# Nanobody variants against a Nitrospira DUF4258 protein

The target is a DUF4258 domain-containing protein from unclassified Nitrospira, possibly a single domain of it.

Target sequence: MVRCDQESDEGKNPPALSVTDISALARAVLEGSCSLIPTDHFKKRSRERDFSVQDALEVFHTGTVSSAPIWNDKTKSWNYDIAGIDLNGDELTVRVAPSKQGLVLVTAF

Starting nanobody (numbered sequentially, as is the target): QVQLQESGGGLVQAGGSLRLSCAASGSFGSSYFAGWYRQAPGKEREFVAGINSNGRTHYADSVKGRFTISRDNDTVYLQMNSLKPEDTAVYYCAAYIIEKDSGDVIKIYWGQGTQVTVSS

In silico complex, binder last:
């Protein structure tokens, strides 16, 4: 069982998680054992593109990890793209980052 | 911890109607989104209908025109009309609840499910 607490030691960049680990975290969010944290940037994108947190969750259900890990130097964390189908049947890619509470919704496109 | 409880499932003949209800132990007024999913034997769980905090609704194509979602502060409803055998499934209520002020943390809660069986 993948746990929400994926951070490494303080002051040290964490290792990238595997596709399997990210998929398990996404499943844990869908099951309610981990939380989902939308960023301000994600919220701005959702208004601009008229999609919702529910569309992102449907992408977790329908989609797969579609990218190699992406290092975000501003947040000192690995980001991952999950590409899938939203509630309206449209393609949506959601960028996520692991956190202590679950998954952060970084952006979508 | 929010608990969701579904009611209103049962056996109905094709062409009939059922109304599902989902009550929360707290208030749905704090939810970001509430909705219904279903899972038929041998199939993956699929989205049925949802309603956002601003009242905007979403429906799967397979139920548009037949199902209507609505909510009040304490309960989410799914009115199911013109039921078909293909609608046979366990129906689950789900709600996305903001755990912290300003919407920074969201957690999904699931009900236990209610069986809907549509006979031909």
């Amino acid at each position: 069982m993948v746990r929400c607490d994926q951070e490494s030691d303080e002051g040290k960049n964490p290792p990238a998680l595997s596709v399997t680990d990210i998929s398990a975290l996404a499943r844990a969010v869908l099951e309610g054992s981990c939380s989902l944290i939308p960023t301000d940037h994600f919220k701005k994108r959702s208004r601009e593109r008229d999609f919702s947190v529910q569309d992102a969750l449907e992408v977790f259900h329908t989609g797969t990890v579609s990218s190699a890990p992406i290092w975000n130097d501003k947040t000192k964390s690995w980001n991952y793209d999950i590409a899938g189908i939203d509630l309206n049947g449209d393609e949506l890619t959601v960028r996520v980052a692991p956190s202590k509470q679950g998954l952060v919704l970084v952006t979508a496109f | 911890q929010v608990q969701l409880q579904e009611s209103g499932g049962g056996l109905v003949q094709a062409g009939g109607s059922l109304r599902l209800s989902c009550a929360a132990s707290g208030s749905f007024g704090s939810s970001y989104f509430a909705g219904w999913y279903r899972q038929a034997p041998g199939k993956e769980r699929e989205f049925v209908a949802g309603i956002n905090s601003n009242g905007r609704t979403h429906y799967a194509d397979s139920v548009k025109g037949r199902f209507t979602i609505s909510r009040d502060n304490d309960t989410v409803y799914l009115q199911m009309n013109s039921l078909k055998p293909e609608d046979t499934a366990v129906y689950y209520c789900a709600a996305y609840i903001i755990e912290k002020d300003s919407g920074d943390v969201i957690k999904i809660y699931w009900g236990q499910g209610t069986q809907v069986t549509v006979s031909s």

All structures and binding outcomes here are predicted from models of the complex, not measured.

## 1. p.Asn52Ser/p.Lys107Val

Together, p.Asn52Ser/p.Lys107Val are expected to hurt, so the starting design stays. In CDR3, Val107 packs against target Gly32 and Ser35 but loses the lysine's hydrogen bond to the Gly32 backbone. In CDR2, Ser52 gives up a faint contact with target Gln54. The lost bond may explain the decline, but the mutations are not separated.

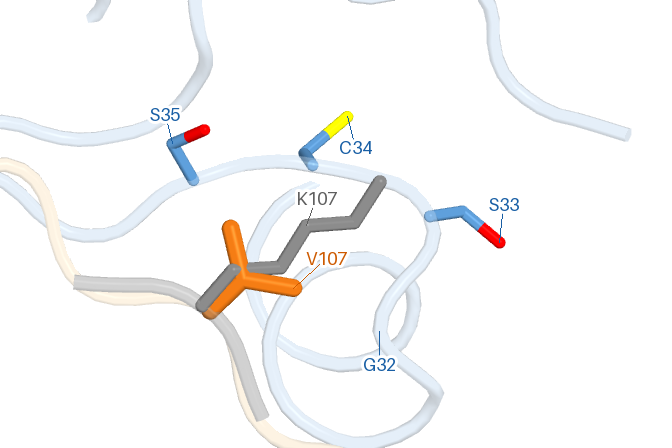
Binder p.Lys107Val beside target Gly32 to Ser35, with the old side chain gray, the new one orange and target residues blue. Each close-up shows one of several predicted models, with close polar atoms joined by dashes; the description keeps to bonds found in a majority of the models.

## 2. p.Ile108Leu

The CDR3 mutation p.Ile108Leu is predicted to be deleterious and is dropped. Ile108 only grazes target Val29 to Gly32. The leucine variant cannot be placed reliably on the target, so the cause remains unclear.

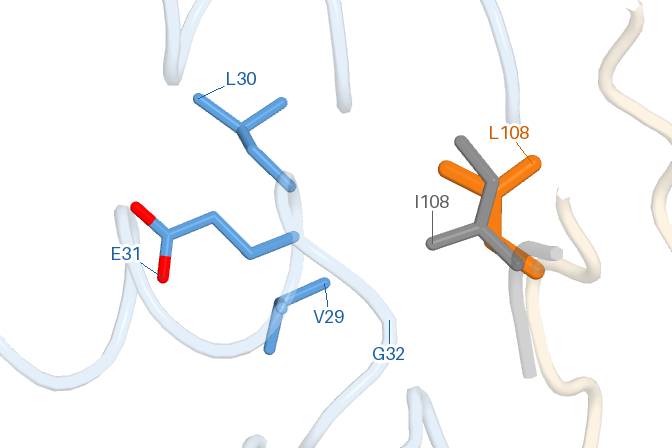
Binder p.Ile108Leu near target Val29 to Gly32.

## 3. p.Tyr96Leu

With p.Tyr96Leu, the nanobody is predicted to bind much more tightly, making it the best design so far. This CDR3 residue packs against target Gln54 and Leu57 both before and after, while binder Phe33 now reaches target Leu87. A smaller, nonpolar side chain probably fits this helical surface better and lets its neighbors settle closer.

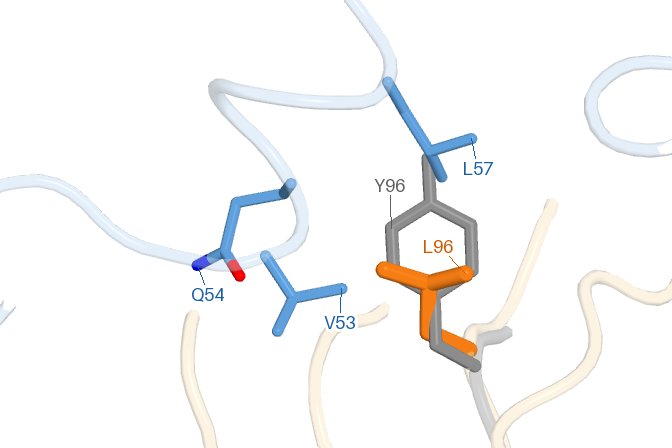
Binder p.Tyr96Leu with target Val53, Gln54 and Leu57.

## 4. p.Tyr32Glu/p.Asn52Ser

The pair p.Tyr32Glu/p.Asn52Ser is predicted to be neutral and is not kept. In CDR1, Tyr32's packing on target Val53 gives way to a glutamate that merely brushes target Gln54. Binder Ser52 gains a hydrogen bond to Gln54. The loss and gain may cancel, or both may matter little.

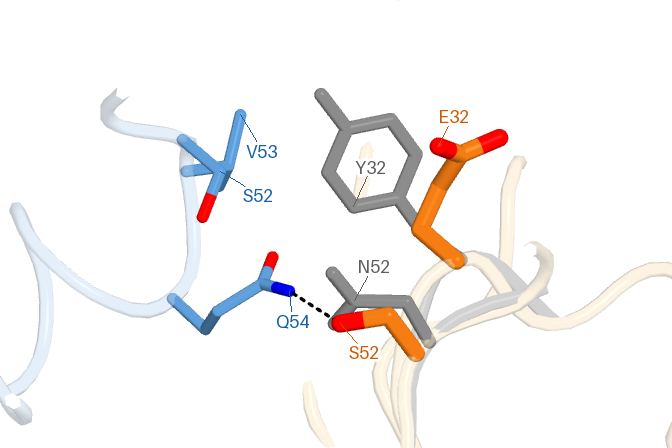
Binder p.Tyr32Glu/p.Asn52Ser near target Ser52, Val53 and Gln54.

## 5. p.Asn52Ser/p.Ile106Tyr

For p.Asn52Ser/p.Ile106Tyr the predicted effect is positive, and both mutations are carried forward. Binder Ser52 again hydrogen-bonds to target Gln54. In CDR3, Tyr106 keeps the isoleucine's backbone hydrogen bond with target Leu36 and its packing on Pro38 and Val53. The broad ring may cover that nonpolar patch better, though the serine could share the credit.

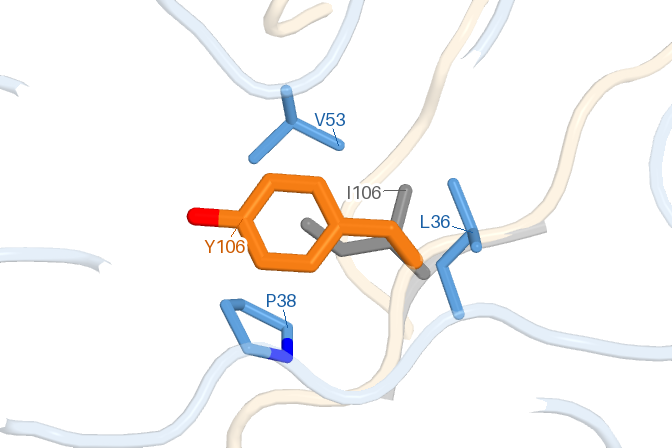
Binder p.Ile106Tyr with target Leu36, Pro38 and Val53.

## 6. p.Phe33Tyr/p.Ser52Leu

By the model, p.Phe33Tyr/p.Ser52Leu is less likely to bind, and it is set aside. In CDR1, Tyr33 stays against target Gln54 but loses the phenylalanine's contact with target Leu87. Binder Leu52 hardly reaches the target and lacks the hydroxyl that bonded to Gln54. Either loss could be responsible.

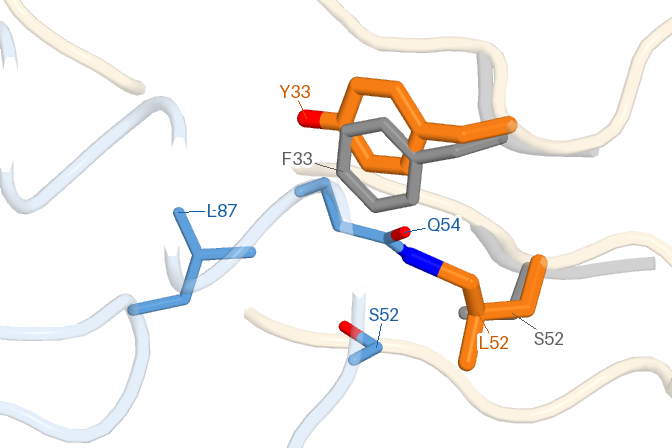
Binder p.Phe33Tyr/p.Ser52Leu with target Ser52, Gln54 and Leu87.

## 7. p.His58Tyr/p.Asp101Gly

The combination p.His58Tyr/p.Asp101Gly is expected to help and becomes the best design so far. In CDR2, Tyr58 still packs on target Leu87 but trades the histidine's hydrogen bond to target Asn88 for one to Gln54, while binder Ser52 loses its own bond to Gln54. Tyrosine seems suited to spanning a nonpolar and a polar partner. CDR3 position 101 has no lasting target contact either way, though glycine could contribute through the loop's shape.

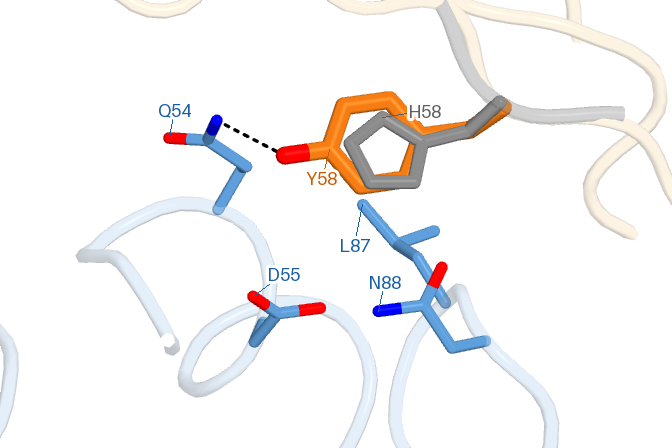
Binder p.His58Tyr with target Gln54, Asp55, Leu87 and Asn88.

## 8. p.Phe33Gln

The mutation p.Phe33Gln is predicted to be strongly deleterious and is rejected. Glutamine keeps contact with target Gln54 but not Leu87. Binder Tyr58 and Leu96 both lose their contacts with Gln54, which a new backbone hydrogen bond from binder Ala34 apparently cannot offset. The aromatic ring probably helps organize this whole cluster.

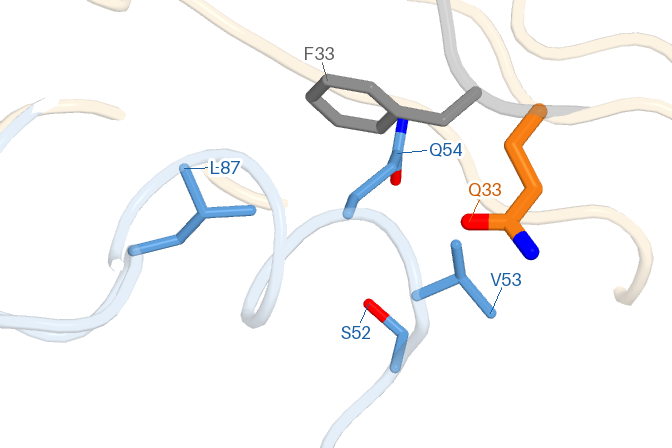
Binder p.Phe33Gln with target Ser52, Val53, Gln54 and Leu87.

## 9. p.Arg56Lys/p.Tyr106Leu

Weaker binding is predicted for p.Arg56Lys/p.Tyr106Leu, so neither mutation is kept. In CDR2, Lys56 preserves the salt bridge with target Asp50. Leu106 retains the backbone bond and contacts with target Pro38 and Val53, but no longer packs on Leu36 as Tyr106 does in the best design so far. Binder Asp104 also nears the like-charged target Asp40, and binder Leu96 leaves Gln54. Looser packing is plausible, but the lysine may contribute.

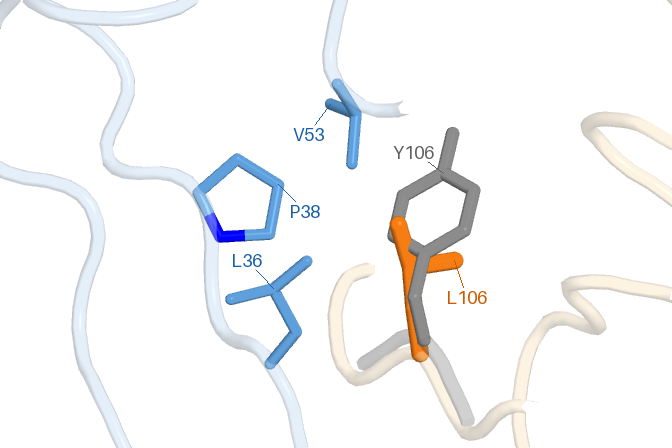
Binder p.Tyr106Leu with target Leu36, Pro38 and Val53.

## 10. p.Tyr58Leu/p.Lys107Leu

The predicted effect of p.Tyr58Leu/p.Lys107Leu is strongly negative, and the variant is discarded. Leu58 still packs on target Leu87 but cannot hydrogen-bond to Gln54. Leu107 keeps the contact with target Gly32 and adds Cys34, at the price of a positive charge. The missing bond and the missing charge are both possible causes.

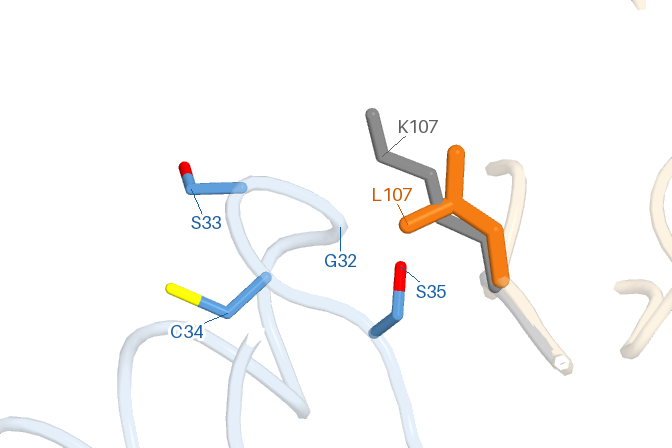
Binder p.Lys107Leu beside target Gly32 to Ser35.

## 11. p.Phe33Leu/p.Tyr106Asn

A nanobody carrying p.Phe33Leu/p.Tyr106Asn is far less likely to bind, by the model, and is not kept. Leu33 leaves target Gln54 and Leu87. Asn106 abandons target Pro38 and Val53, hydrogen-bonding to the Cys34 and Leu36 backbone instead. The whole binder shifts, breaking its Arg56 salt bridge and the framework contacts of Arg45 with target His61 and Phe47 with target Leu87. Removing both rings probably leaves too little to hold the original orientation.

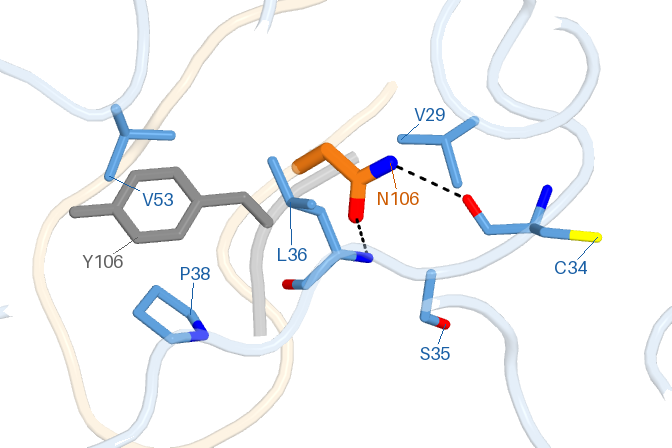
Binder p.Tyr106Asn with target Val29, Cys34, Ser35, Leu36, Pro38 and Val53.

## 12. p.Tyr106Glu

On its own, p.Tyr106Glu is expected to hurt badly, so tyrosine stays. The backbone bond with target Leu36 survives, but packing on Leu36, Pro38 and Val53 disappears, and binder Trp110 loses contact with target Glu31. The backbone bond is evidently not enough: a carboxylate seems a poor match for this nonpolar patch.

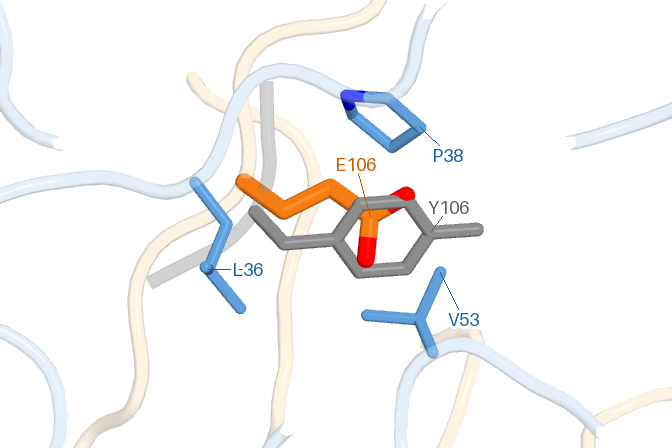
Binder p.Tyr106Glu with target Leu36, Pro38 and Val53.

## 13. p.Leu96Gln

The p.Leu96Gln variant is predicted to bind much more weakly and is dropped. Glutamine still packs on target Gln54 and Leu57, and even hydrogen-bonds to Gln54. However, it loses the contact Leu96 now makes with target Val53, and binder Tyr58 loses its bond to Gln54. Burying a polar amide here probably costs more than the new bond returns.

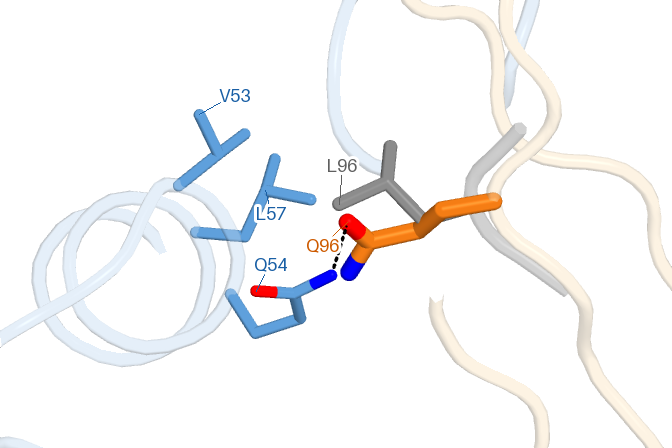
Binder p.Leu96Gln with target Val53, Gln54 and Leu57.

## 14. p.Ser52Asn/p.Tyr106Val

The pair p.Ser52Asn/p.Tyr106Val is predicted to be deleterious, leaving the best design so far unchanged. Binder position 52 only skims target Gln54 with either residue. Val106 keeps the backbone bond but packs only on target Pro38, and binder Val105 loses contact with target Ile37. Valine looks too short for the patch, though its effect is not isolated.

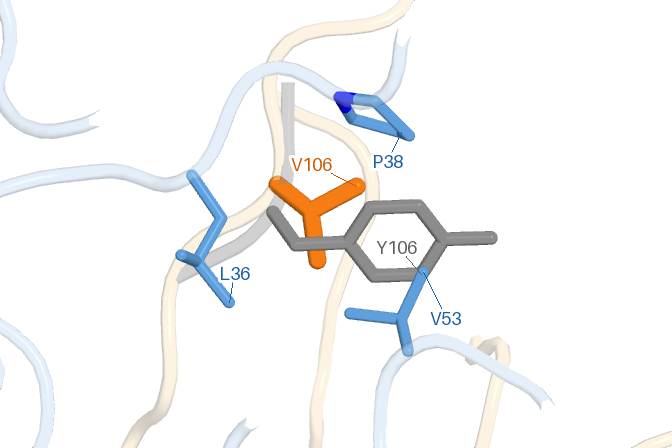
Binder p.Tyr106Val with target Leu36, Pro38 and Val53.

## 15. p.Asp104Gln/p.Tyr106Arg

With p.Asp104Gln/p.Tyr106Arg, the predicted effect is strongly negative, and both mutations are rejected. No dependable binding arrangement emerges, so any explanation is tentative. In CDR3, Gln104 lacks the charge behind Asp104's salt bridge with target Lys43, and arginine would bring a charge to the nonpolar surface Tyr106 covers.

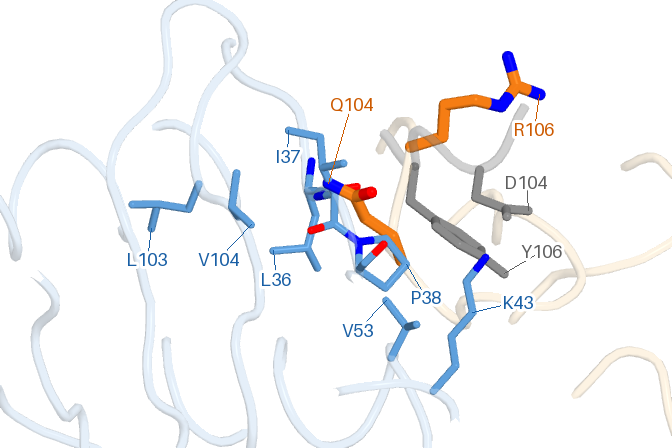
Binder p.Asp104Gln/p.Tyr106Arg laid onto the earlier design's pose, with target Leu36, Ile37, Pro38, Lys43, Val53, Leu103 and Val104.

## 16. p.Phe33Tyr

Alone, p.Phe33Tyr is predicted to be neutral, and phenylalanine is retained. Both rings pack on target Gln54 and Leu87, so the hydroxyl appears tolerated. This points to binder Leu52 as the likelier problem in variant 6, although that variant had a different parent.

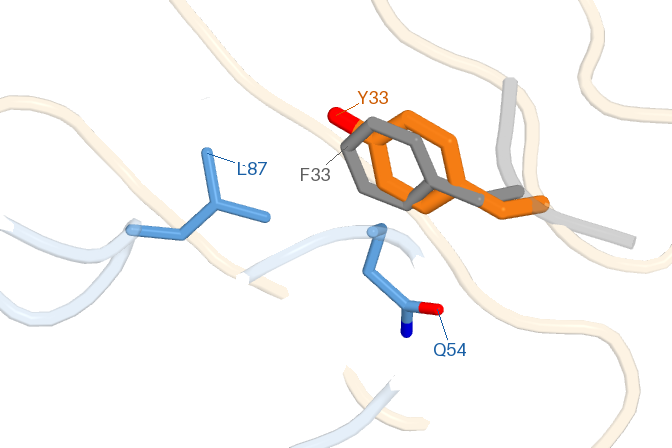
Binder p.Phe33Tyr with target Gln54 and Leu87.

## 17. p.Tyr58Phe/p.Leu96Tyr

By the model, p.Tyr58Phe/p.Leu96Tyr is much less likely to bind, and it is not adopted. The modeled complex is too uncertain to assign contacts. Phe58 lacks the hydroxyl that bonds to target Gln54, and Tyr96 undoes the large predicted gain of variant 3. The reversal may account for much of the drop, but the two are not separated.

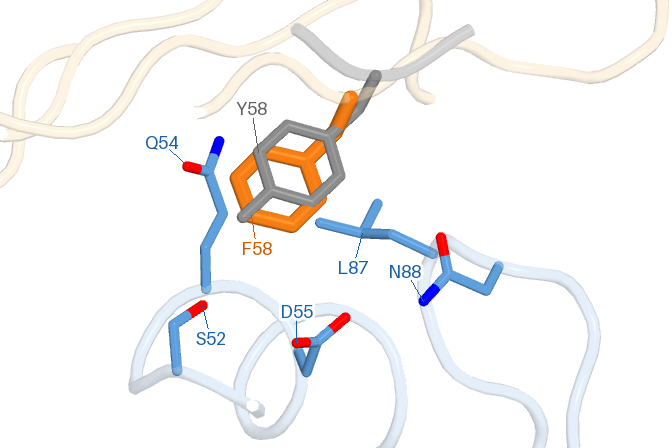
Binder p.Tyr58Phe with target Ser52, Gln54, Asp55, Leu87 and Asn88.

## The best design overall

Variant 7 is the best overall, carrying p.Asn52Ser/p.His58Tyr/p.Tyr96Leu/p.Asp101Gly/p.Ile106Tyr. It is predicted to bind much more tightly than the starting nanobody, and its interface is modeled with confidence.

Final sequence: QVQLQESGGGLVQAGGSLRLSCAASGSFGSSYFAGWYRQAPGKEREFVAGISSNGRTYYADSVKGRFTISRDNDTVYLQMNSLKPEDTAVYYCAALIIEKGSGDVYKIYWGQGTQVTVSS

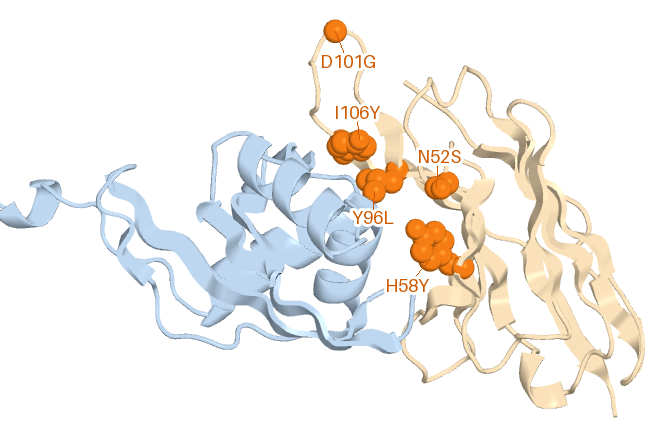
The final complex, with the target pale blue, the binder pale orange and side chains that differ from the start as orange spheres.

## What this target wants from a binder

The predictions favor close packing around target Val53, Gln54, Leu57 and Leu87. Binder position 96 does best with leucine, and position 33 with an aromatic ring, either phenylalanine or tyrosine. Tyrosine at 58 appears to suit both Leu87 and Gln54, although it is never tested alone.

At the target's Leu36 to Pro38 strand, the models favor tyrosine at binder position 106, combining a backbone hydrogen bond with broad nonpolar coverage. The best design also keeps salt bridges from binder Arg56 to target Asp50 and binder Asp104 to target Lys43. Its framework residues Arg45, Phe47 and Trp110 meet target His61, Leu87 and Leu30, respectively. The individual value of these salt bridges and framework contacts is untested.

The predictions argue most clearly against glutamine at binder positions 33 and 96, tyrosine at 96 and glutamate at 106, and more tentatively against leucine at 108. Smaller or other charged residues at 106, and aliphatic ones at 107, also fare worse, though only in combinations. Above all, avoid trading nonpolar packing for an extra hydrogen bond.